# Fitting an antibody to a helix and two loops of a HicB family protein

This site on a HicB family protein from Mycobacteriaceae poses a mixed chemical problem. Oily side chains lie beside acidic ones and exposed backbone, so a binder that covers the nonpolar surface also risks stripping water from polar groups. The binder here is an antibody Fv. Nothing was measured in an experiment: all structures and binding effects are computational predictions.

Target sequence: MSADYRYEAQWSDEDGEFVGLTTEFPSLSFLAPTPDEALAGTKSLVADVLRDMARTGEAPPVPTAGG

Starting design: VH: QVQLVQSGAEVKKPGSSVKVSCKASGYTFIAWTISWVRQAPGQGLEWIGGIFPLKDTTNYNAKFQGRVTITVDKSTTTAYMELSSLRSEDTAVYFCAREALLPYPGLLFVWGQGTTVTVSS VL: DIQMTQSPSSLSASVGDRVTITCKASQSISSELAWYQQKPGKAPKFLIYAASILKSGVPDRFSGSGSGTDFTLTISSLQPEDFATYFCQQYDSLPLTFGQGTKLEIK

Backbone model:
Amino acid sequence: MSADYRYEAQWSDEDGEFVGLTTEFPSLSFLAPTPDEALAGTKSLVADVLRDMARTGEAPPVPTAGG
Amino acid sequence: QVQLVQSGAEVKKPGSSVKVSCKASGYTFIAWTISWVRQAPGQGLEWIGGIFPLKDTTNYNAKFQGRVTITVDKSTTTAYMELSSLRSEDTAVYFCAREALLPYPGLLFVWGQGTTVTVSS
Amino acid sequence: DIQMTQSPSSLSASVGDRVTITCKASQSISSELAWYQQKPGKAPKFLIYAASILKSGVPDRFSGSGSGTDFTLTISSLQPEDFATYFCQQYDSLPLTFGQGTKLEIK
């Protein structure tokens, strides 16, 4: 599930760091000094959230298919 | 286990303020909106407002705008709701609840045990 | 604000009965509707979301249906633990709003 989600990192002038984002969880982000750390942090956050959703019976989003 | 544990019952005089705490555990606190809902004796449920801790974004029911402040302390994973200028009609049980994240923002999946606030002279 | 109107406001039933509770929204909320169960002195308990999807662990005697403005909660065979107050809630838009509740009492 989380491996099929779309992740990206963008520079944030407002935050002075890179922000990791994922299409399937628009409200989630992770700030880090480098793009690789922002991506890794976002993936870790999503994994934690997916575990939390499973514990409460909340259905996760369906991965966005390419095309 | 996801848990929301609220502070104890309060008895207040009209015109004063109350601040109720909601200690969250068992999940990634910053990633989930916490809402506050109240229930007057023998009555239905009324949404007060909520806060998304990751972005510190608040939304309030217009009925309470100007009297309510909702905050979080990320280091203690605790949310707070402060209601000022209390009146007898503010007597209620106050609940915190964790909202669903996606695709269902606004769903109240996990609830605290409630905090009774009594406003009397 | 979206008004949620439940009916009936109360009803009496026996164990084993089939019960239907309705909820009407003042404007279309598509399927953004939840049902909660609340027992005296307790916080509400989440049962159904998206009008018809049961939360994991909720007995399958509970079912929900509807879309747009008209929604129903059905309990197909009442058990002793089902006597409670039931609320609907829309989450289509802020402010979140609830039905006034339906009290289900043992006959």

Numbering runs sequentially along each chain and follows no antibody scheme. Antibody residues are marked heavy or light.

## Heavy CDR3 and the target loop around Phe25

Does the heavy L102I variant bind the target more tightly than the starting design does? No, it is predicted to bind about as tightly. Leucine rests against target Phe25 and Pro26, while isoleucine keeps Phe25 and trades Pro26 for Pro61. Both make a backbone hydrogen bond to target Glu58. Heavy Trp32 adds a hydrogen bond to that glutamate and heavy Phe109 reaches target Gly57, with no evident benefit, so leucine stays.

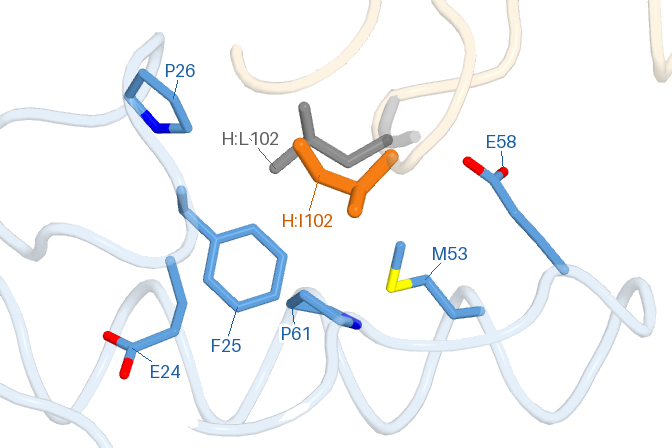
Heavy L102I near target Phe25, Pro26, Glu58 and Pro61, with the old side chain gray, the new one orange and target residues blue. Only one of the repeated predictions is pictured each time, with dashes for its possible hydrogen bonds; the text goes by what most predictions agree on, which may be fewer bonds.

Does heavy L101A leave the target bound more firmly than the starting design does? No, less firmly, according to the prediction. Heavy Leu101 lies against target Phe25 and Leu28, and its backbone bonds to target Glu58. The alanine variant cannot be placed reliably, but a lone methyl group is probably too short to cover those oily side chains. The mutation is dropped.

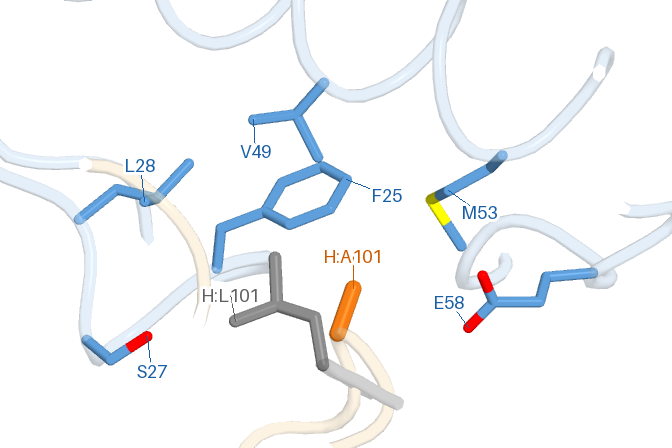
Heavy L101A near target Phe25, Leu28 and Glu58.

Relative to the starting design, is the heavy L102P variant a tighter or a looser binder? Far tighter in the model, and it becomes the best design so far. Proline gives up leucine's contact with target Phe25 and its backbone bond to Glu58, settling against target Pro26 and Ser27. Meanwhile heavy Leu101 reaches target Met53, and heavy Trp32 bonds to target Glu58. Proline's ring restricts the backbone and may hold the loop in a shape that suits the site, something isoleucine would not do.

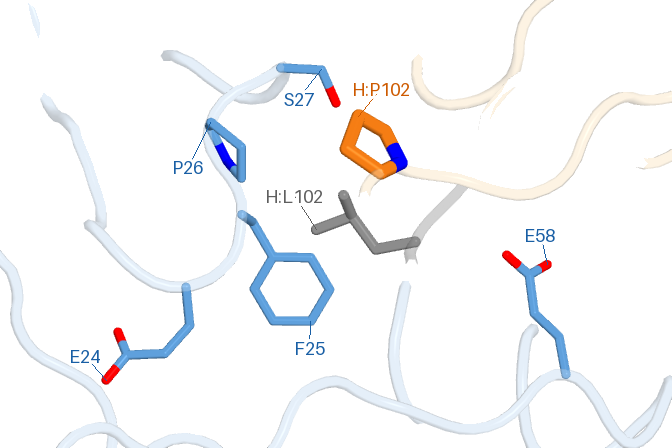
Heavy L102P near target Phe25, Pro26 and Ser27.

## Heavy CDR2 and CDR3 around target Ser27 and Glu58

Is the combined effect of heavy F52I and L54Q on affinity positive, negative or null? Strongly negative, as computed against the best design so far. In CDR2, heavy Phe52 sits against target Ser27 and heavy Leu54 against target Leu28. Isoleucine finds no lasting contact, and glutamine replaces the nonpolar contact with a hydrogen bond to the backbone of target Ser29. Lost packing may outweigh that bond, though the cost cannot be assigned to either mutation. Neither is kept.

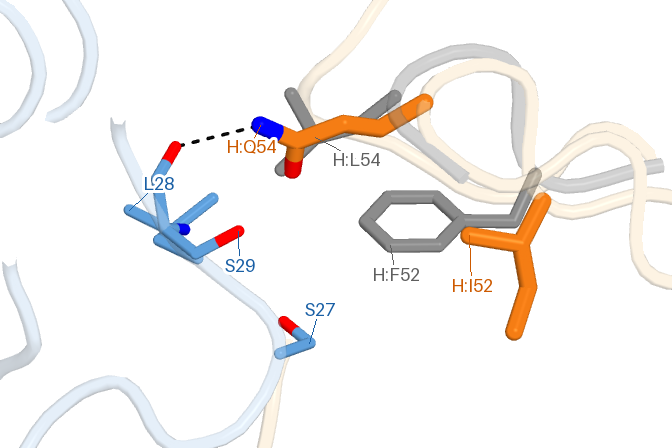
Heavy F52I and L54Q near target Ser27, Leu28 and Ser29.

Should the variant with heavy F52Y and F109V count as an upgrade or a downgrade? A predicted upgrade, and both mutations join the best design so far. Tyrosine preserves the ring contact with target Ser27 and adds a hydrogen bond to its backbone. In CDR3, the smaller valine still meets target Glu58 but no longer Gly57.

Other contacts shift too. Heavy Thr28 reaches target Asp48, and heavy Trp32 moves its hydrogen bond from target Glu58 to Asp52 while leaning on Glu58. Heavy Arg98 loses its bond to target Thr56, and heavy Leu101 leaves target Met53. The tyrosine's new bond may help, but this variant cannot separate the two mutations.

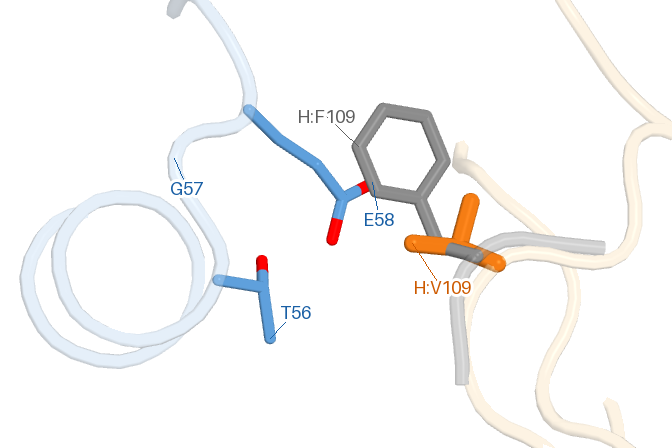
Heavy F109V near target Thr56, Gly57 and Glu58.

Would the heavy L101S variant be a stronger or a weaker candidate for binding? Much weaker, the prediction suggests, so leucine remains. Leucine presses against target Phe25, whereas serine only grazes target Phe25, Val49, Met53 and Glu58. A small polar group seems poorly suited to this largely oily patch.

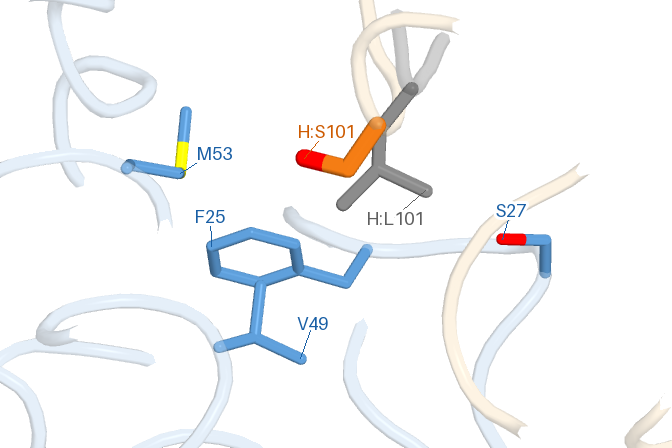
Heavy L101S near target Phe25, Val49 and Met53.

Does the heavy L101G variant bind more tightly than the best design so far? No, it is modelled to bind far less tightly and is set aside. With no side chain, this position loses target Phe25 and merely brushes Glu58. Heavy Pro102 shifts from target Ser27 to Phe25, apparently without making up for the leucine. Glycine may also loosen the loop.

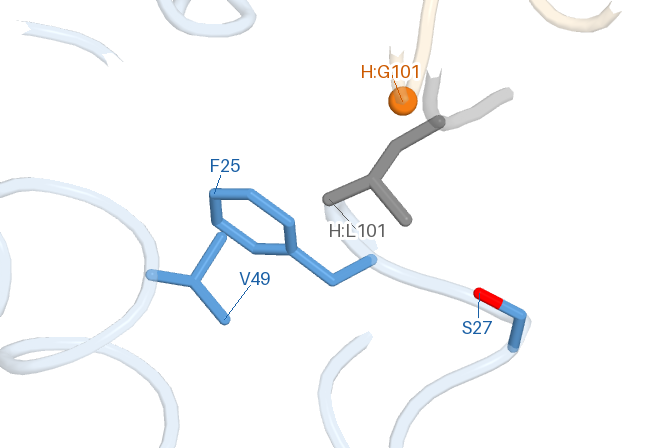
Heavy L101G near target Phe25, Ser27 and Val49.

## The CDR2 loops of both chains

Does light K55H leave the target bound more firmly? Yes, firmer binding is predicted, and this becomes the best design so far. Lysine hardly reaches target Thr56, at the end of the helix. Histidine hydrogen-bonds to that residue's backbone and lies against target Gly57. Since glycine leaves the backbone accessible, a compact polar ring plausibly fits here better than a long, flexible lysine.

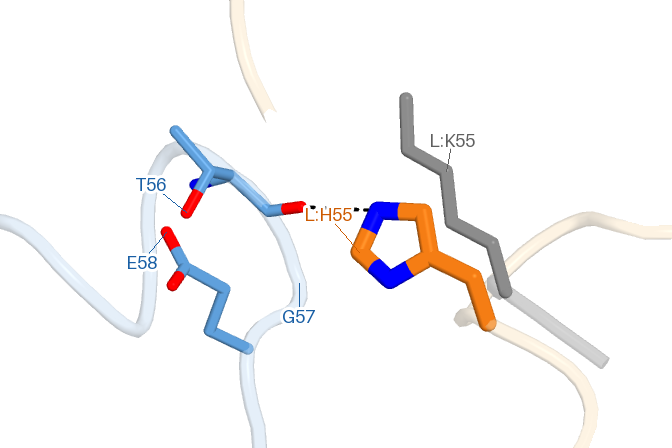
Light K55H near target Thr56, Gly57 and Glu58.

Relative to the best design so far, is the heavy Y52H variant a tighter or a looser binder? Looser, by prediction, so tyrosine stays. Histidine only skims target Ser27, losing tyrosine's close contact and its bond to the backbone. Heavy Pro102 also leaves that serine, although heavy Lys55 moves against it and heavy Leu101 regains target Met53. The smaller ring probably lacks the reach needed here.

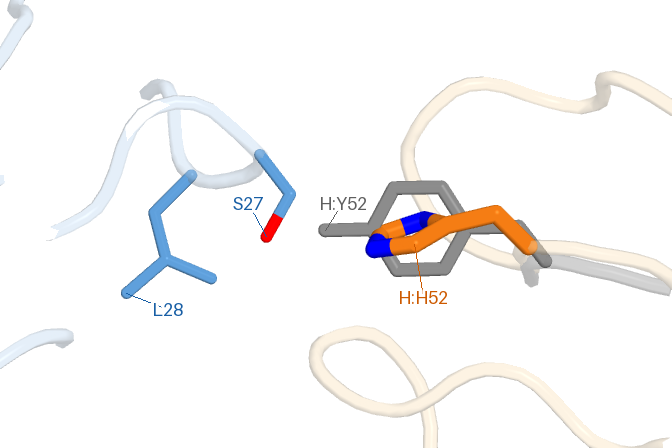
Heavy Y52H near target Ser27 and Leu28.

## The end of the target helix and the loop beyond

Is the effect of heavy R98N on affinity positive, negative or null? The computed effect is strongly negative, and arginine is retained. At the base of CDR3, heavy Arg98 forms a salt bridge with target Glu58 in the best design so far. Asparagine is shorter and neutral, so losing that charge pair is a likely cause, though the variant has no dependable modelled structure.

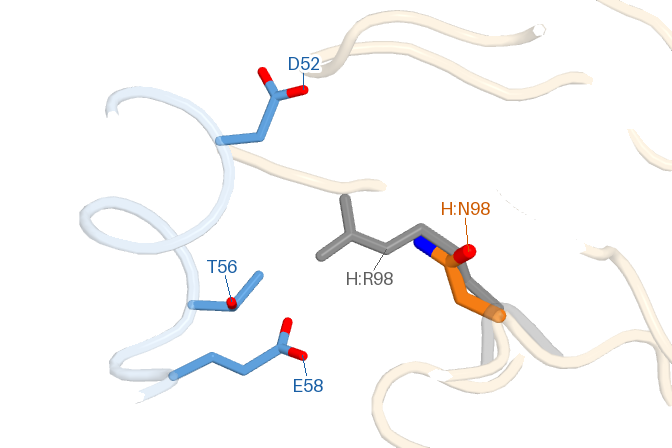
Heavy R98N, laid onto the earlier design's pose, near target Asp52, Thr56 and Glu58.

Should heavy R98Y be considered an upgrade or a downgrade? A large downgrade in predicted binding, and it is not kept. Again the complex is too uncertain to read. Tyrosine offers bulk but cannot form arginine's salt bridge to target Glu58, which suggests that size is no substitute for positive charge.

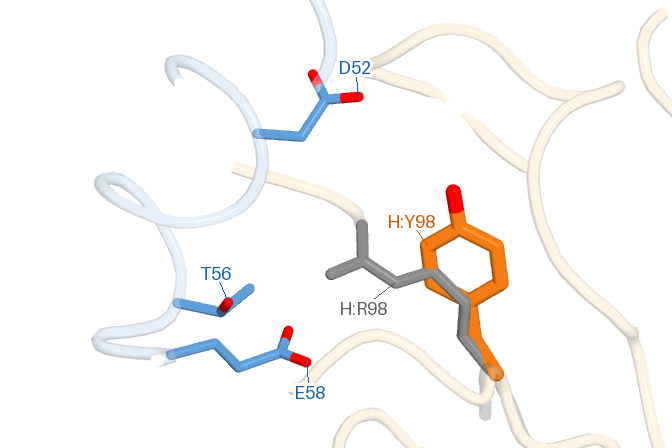
Heavy R98Y, laid onto the earlier design's pose, near target Asp52, Thr56 and Glu58.

Would the light S56D variant be a stronger or a weaker candidate? Neither; it seems equivalent in the model, and serine stays. Both residues at this CDR2 position rest against target Gly57. The added charge gains no partner and may simply remain in water.

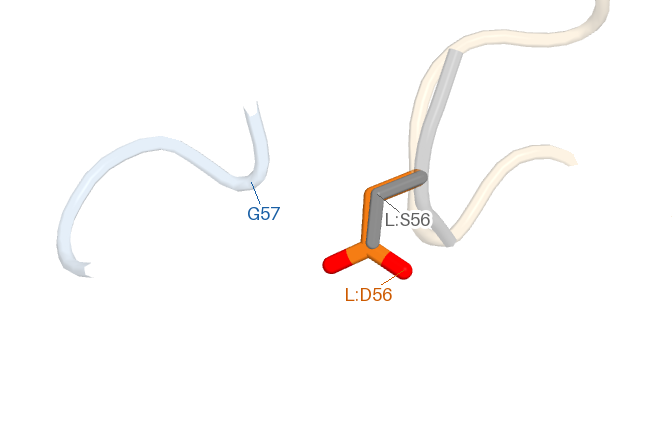
Light S56D beside target Gly57.

Does the heavy W32K variant bind more tightly than the best design so far? No, it is expected to bind far less tightly, so tryptophan remains. From CDR1, heavy Trp32 spans target Val49, Asp52, Met53 and Glu58 and hydrogen-bonds to Asp52. No trustworthy arrangement emerges for the lysine variant. Its charge might complement the acids, but its thin chain presumably cannot replace the broad ring.

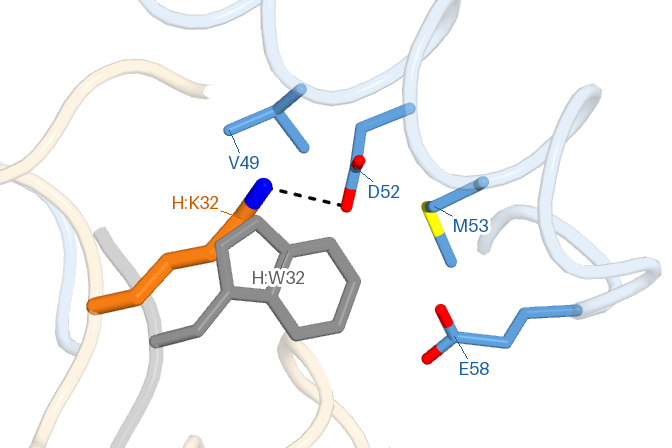
Heavy W32K near target Val49, Asp52, Met53 and Glu58.

## Heavy CDR3 and the light framework

Does heavy L101N leave the target bound more firmly? No, less firmly in the prediction, and it is dropped. Asparagine trades leucine's contact with target Phe25 for a hydrogen bond to target Ser27. That bond may explain why it costs less than serine or glycine, yet alanine also costs less, so the explanation is incomplete. All of these results fit a preference for a sizeable nonpolar side chain.

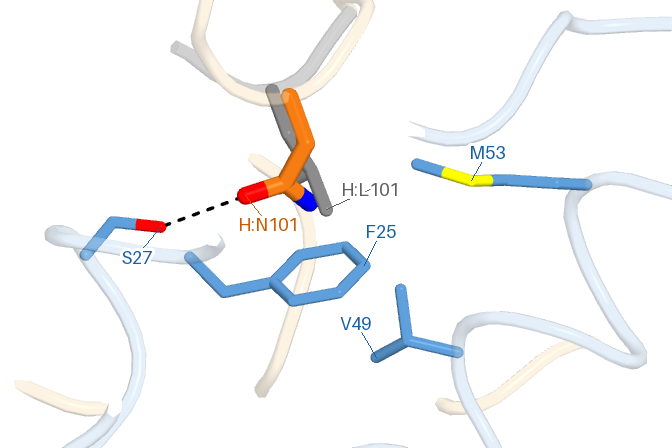
Heavy L101N near target Phe25, Ser27, Val49 and Met53.

Relative to the best design so far, is the light Y49F variant tighter or looser? Neither; predicted affinity is about the same, and tyrosine stays. This framework residue only brushes target Ala59, and phenylalanine makes no consistent contact. Light His55 also slips away from target Gly57, suggesting that neither this contact nor the tyrosine hydroxyl contributes much.

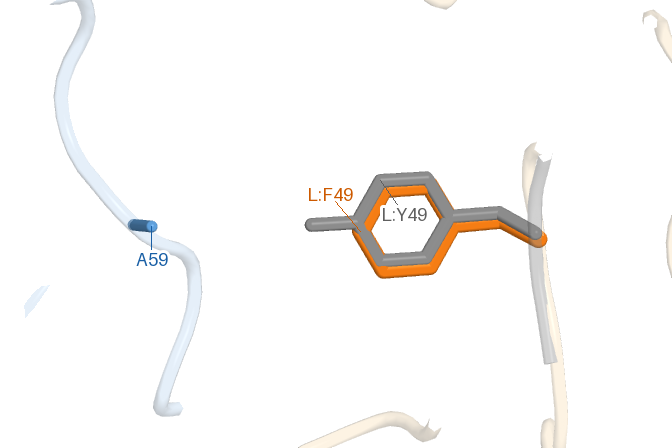
Light Y49F near target Ala59.

## The interface as a whole

The best design overall carries heavy F52Y, L102P and F109V with light K55H. It is predicted to bind far better than the starting design, and its interface is modelled with confidence.

Final design: VH: QVQLVQSGAEVKKPGSSVKVSCKASGYTFIAWTISWVRQAPGQGLEWIGGIYPLKDTTNYNAKFQGRVTITVDKSTTTAYMELSSLRSEDTAVYFCAREALPPYPGLLVVWGQGTTVTVSS VL: DIQMTQSPSSLSASVGDRVTITCKASQSISSELAWYQQKPGKAPKFLIYAASILHSGVPDRFSGSGSGTDFTLTISSLQPEDFATYFCQQYDSLPLTFGQGTKLEIK

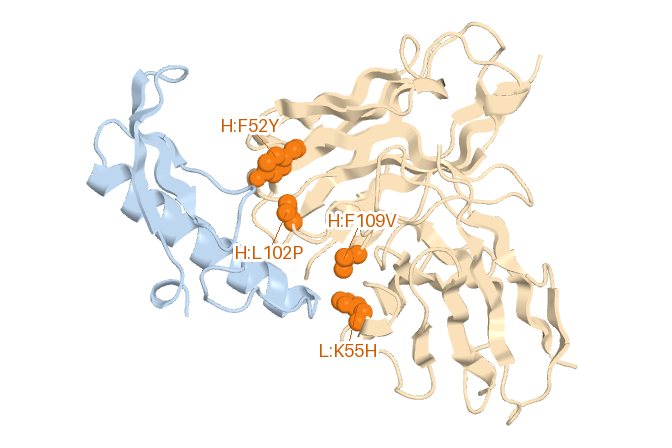
The final complex, with the target pale blue, the binder pale orange and side chains that differ from the start as orange spheres.

What does this target want from a binder? The predictions favor three anchors: a broad aromatic ring at heavy Trp32 against the helix, a positive charge at heavy Arg98 for target Glu58, and a sizeable oily side chain at heavy Leu101 for target Phe25. They also favor a rigid proline at heavy 102, and rings that hydrogen-bond to the target's backbone, namely heavy Tyr52 and light His55. Valine is accommodated at heavy 109, though its own contribution is unknown, and light 49 and 56 are indifferent to the mutations tried.

The predictions argue against shrinking heavy 101 or making it polar, removing the charge at heavy 98, exchanging the ring at heavy 32 for lysine, or giving up the packing of heavy CDR2. In these variants, a new hydrogen bond accompanies a gain when the residue also fits closely against the target, but does not rescue a side chain that gives up its nonpolar contact.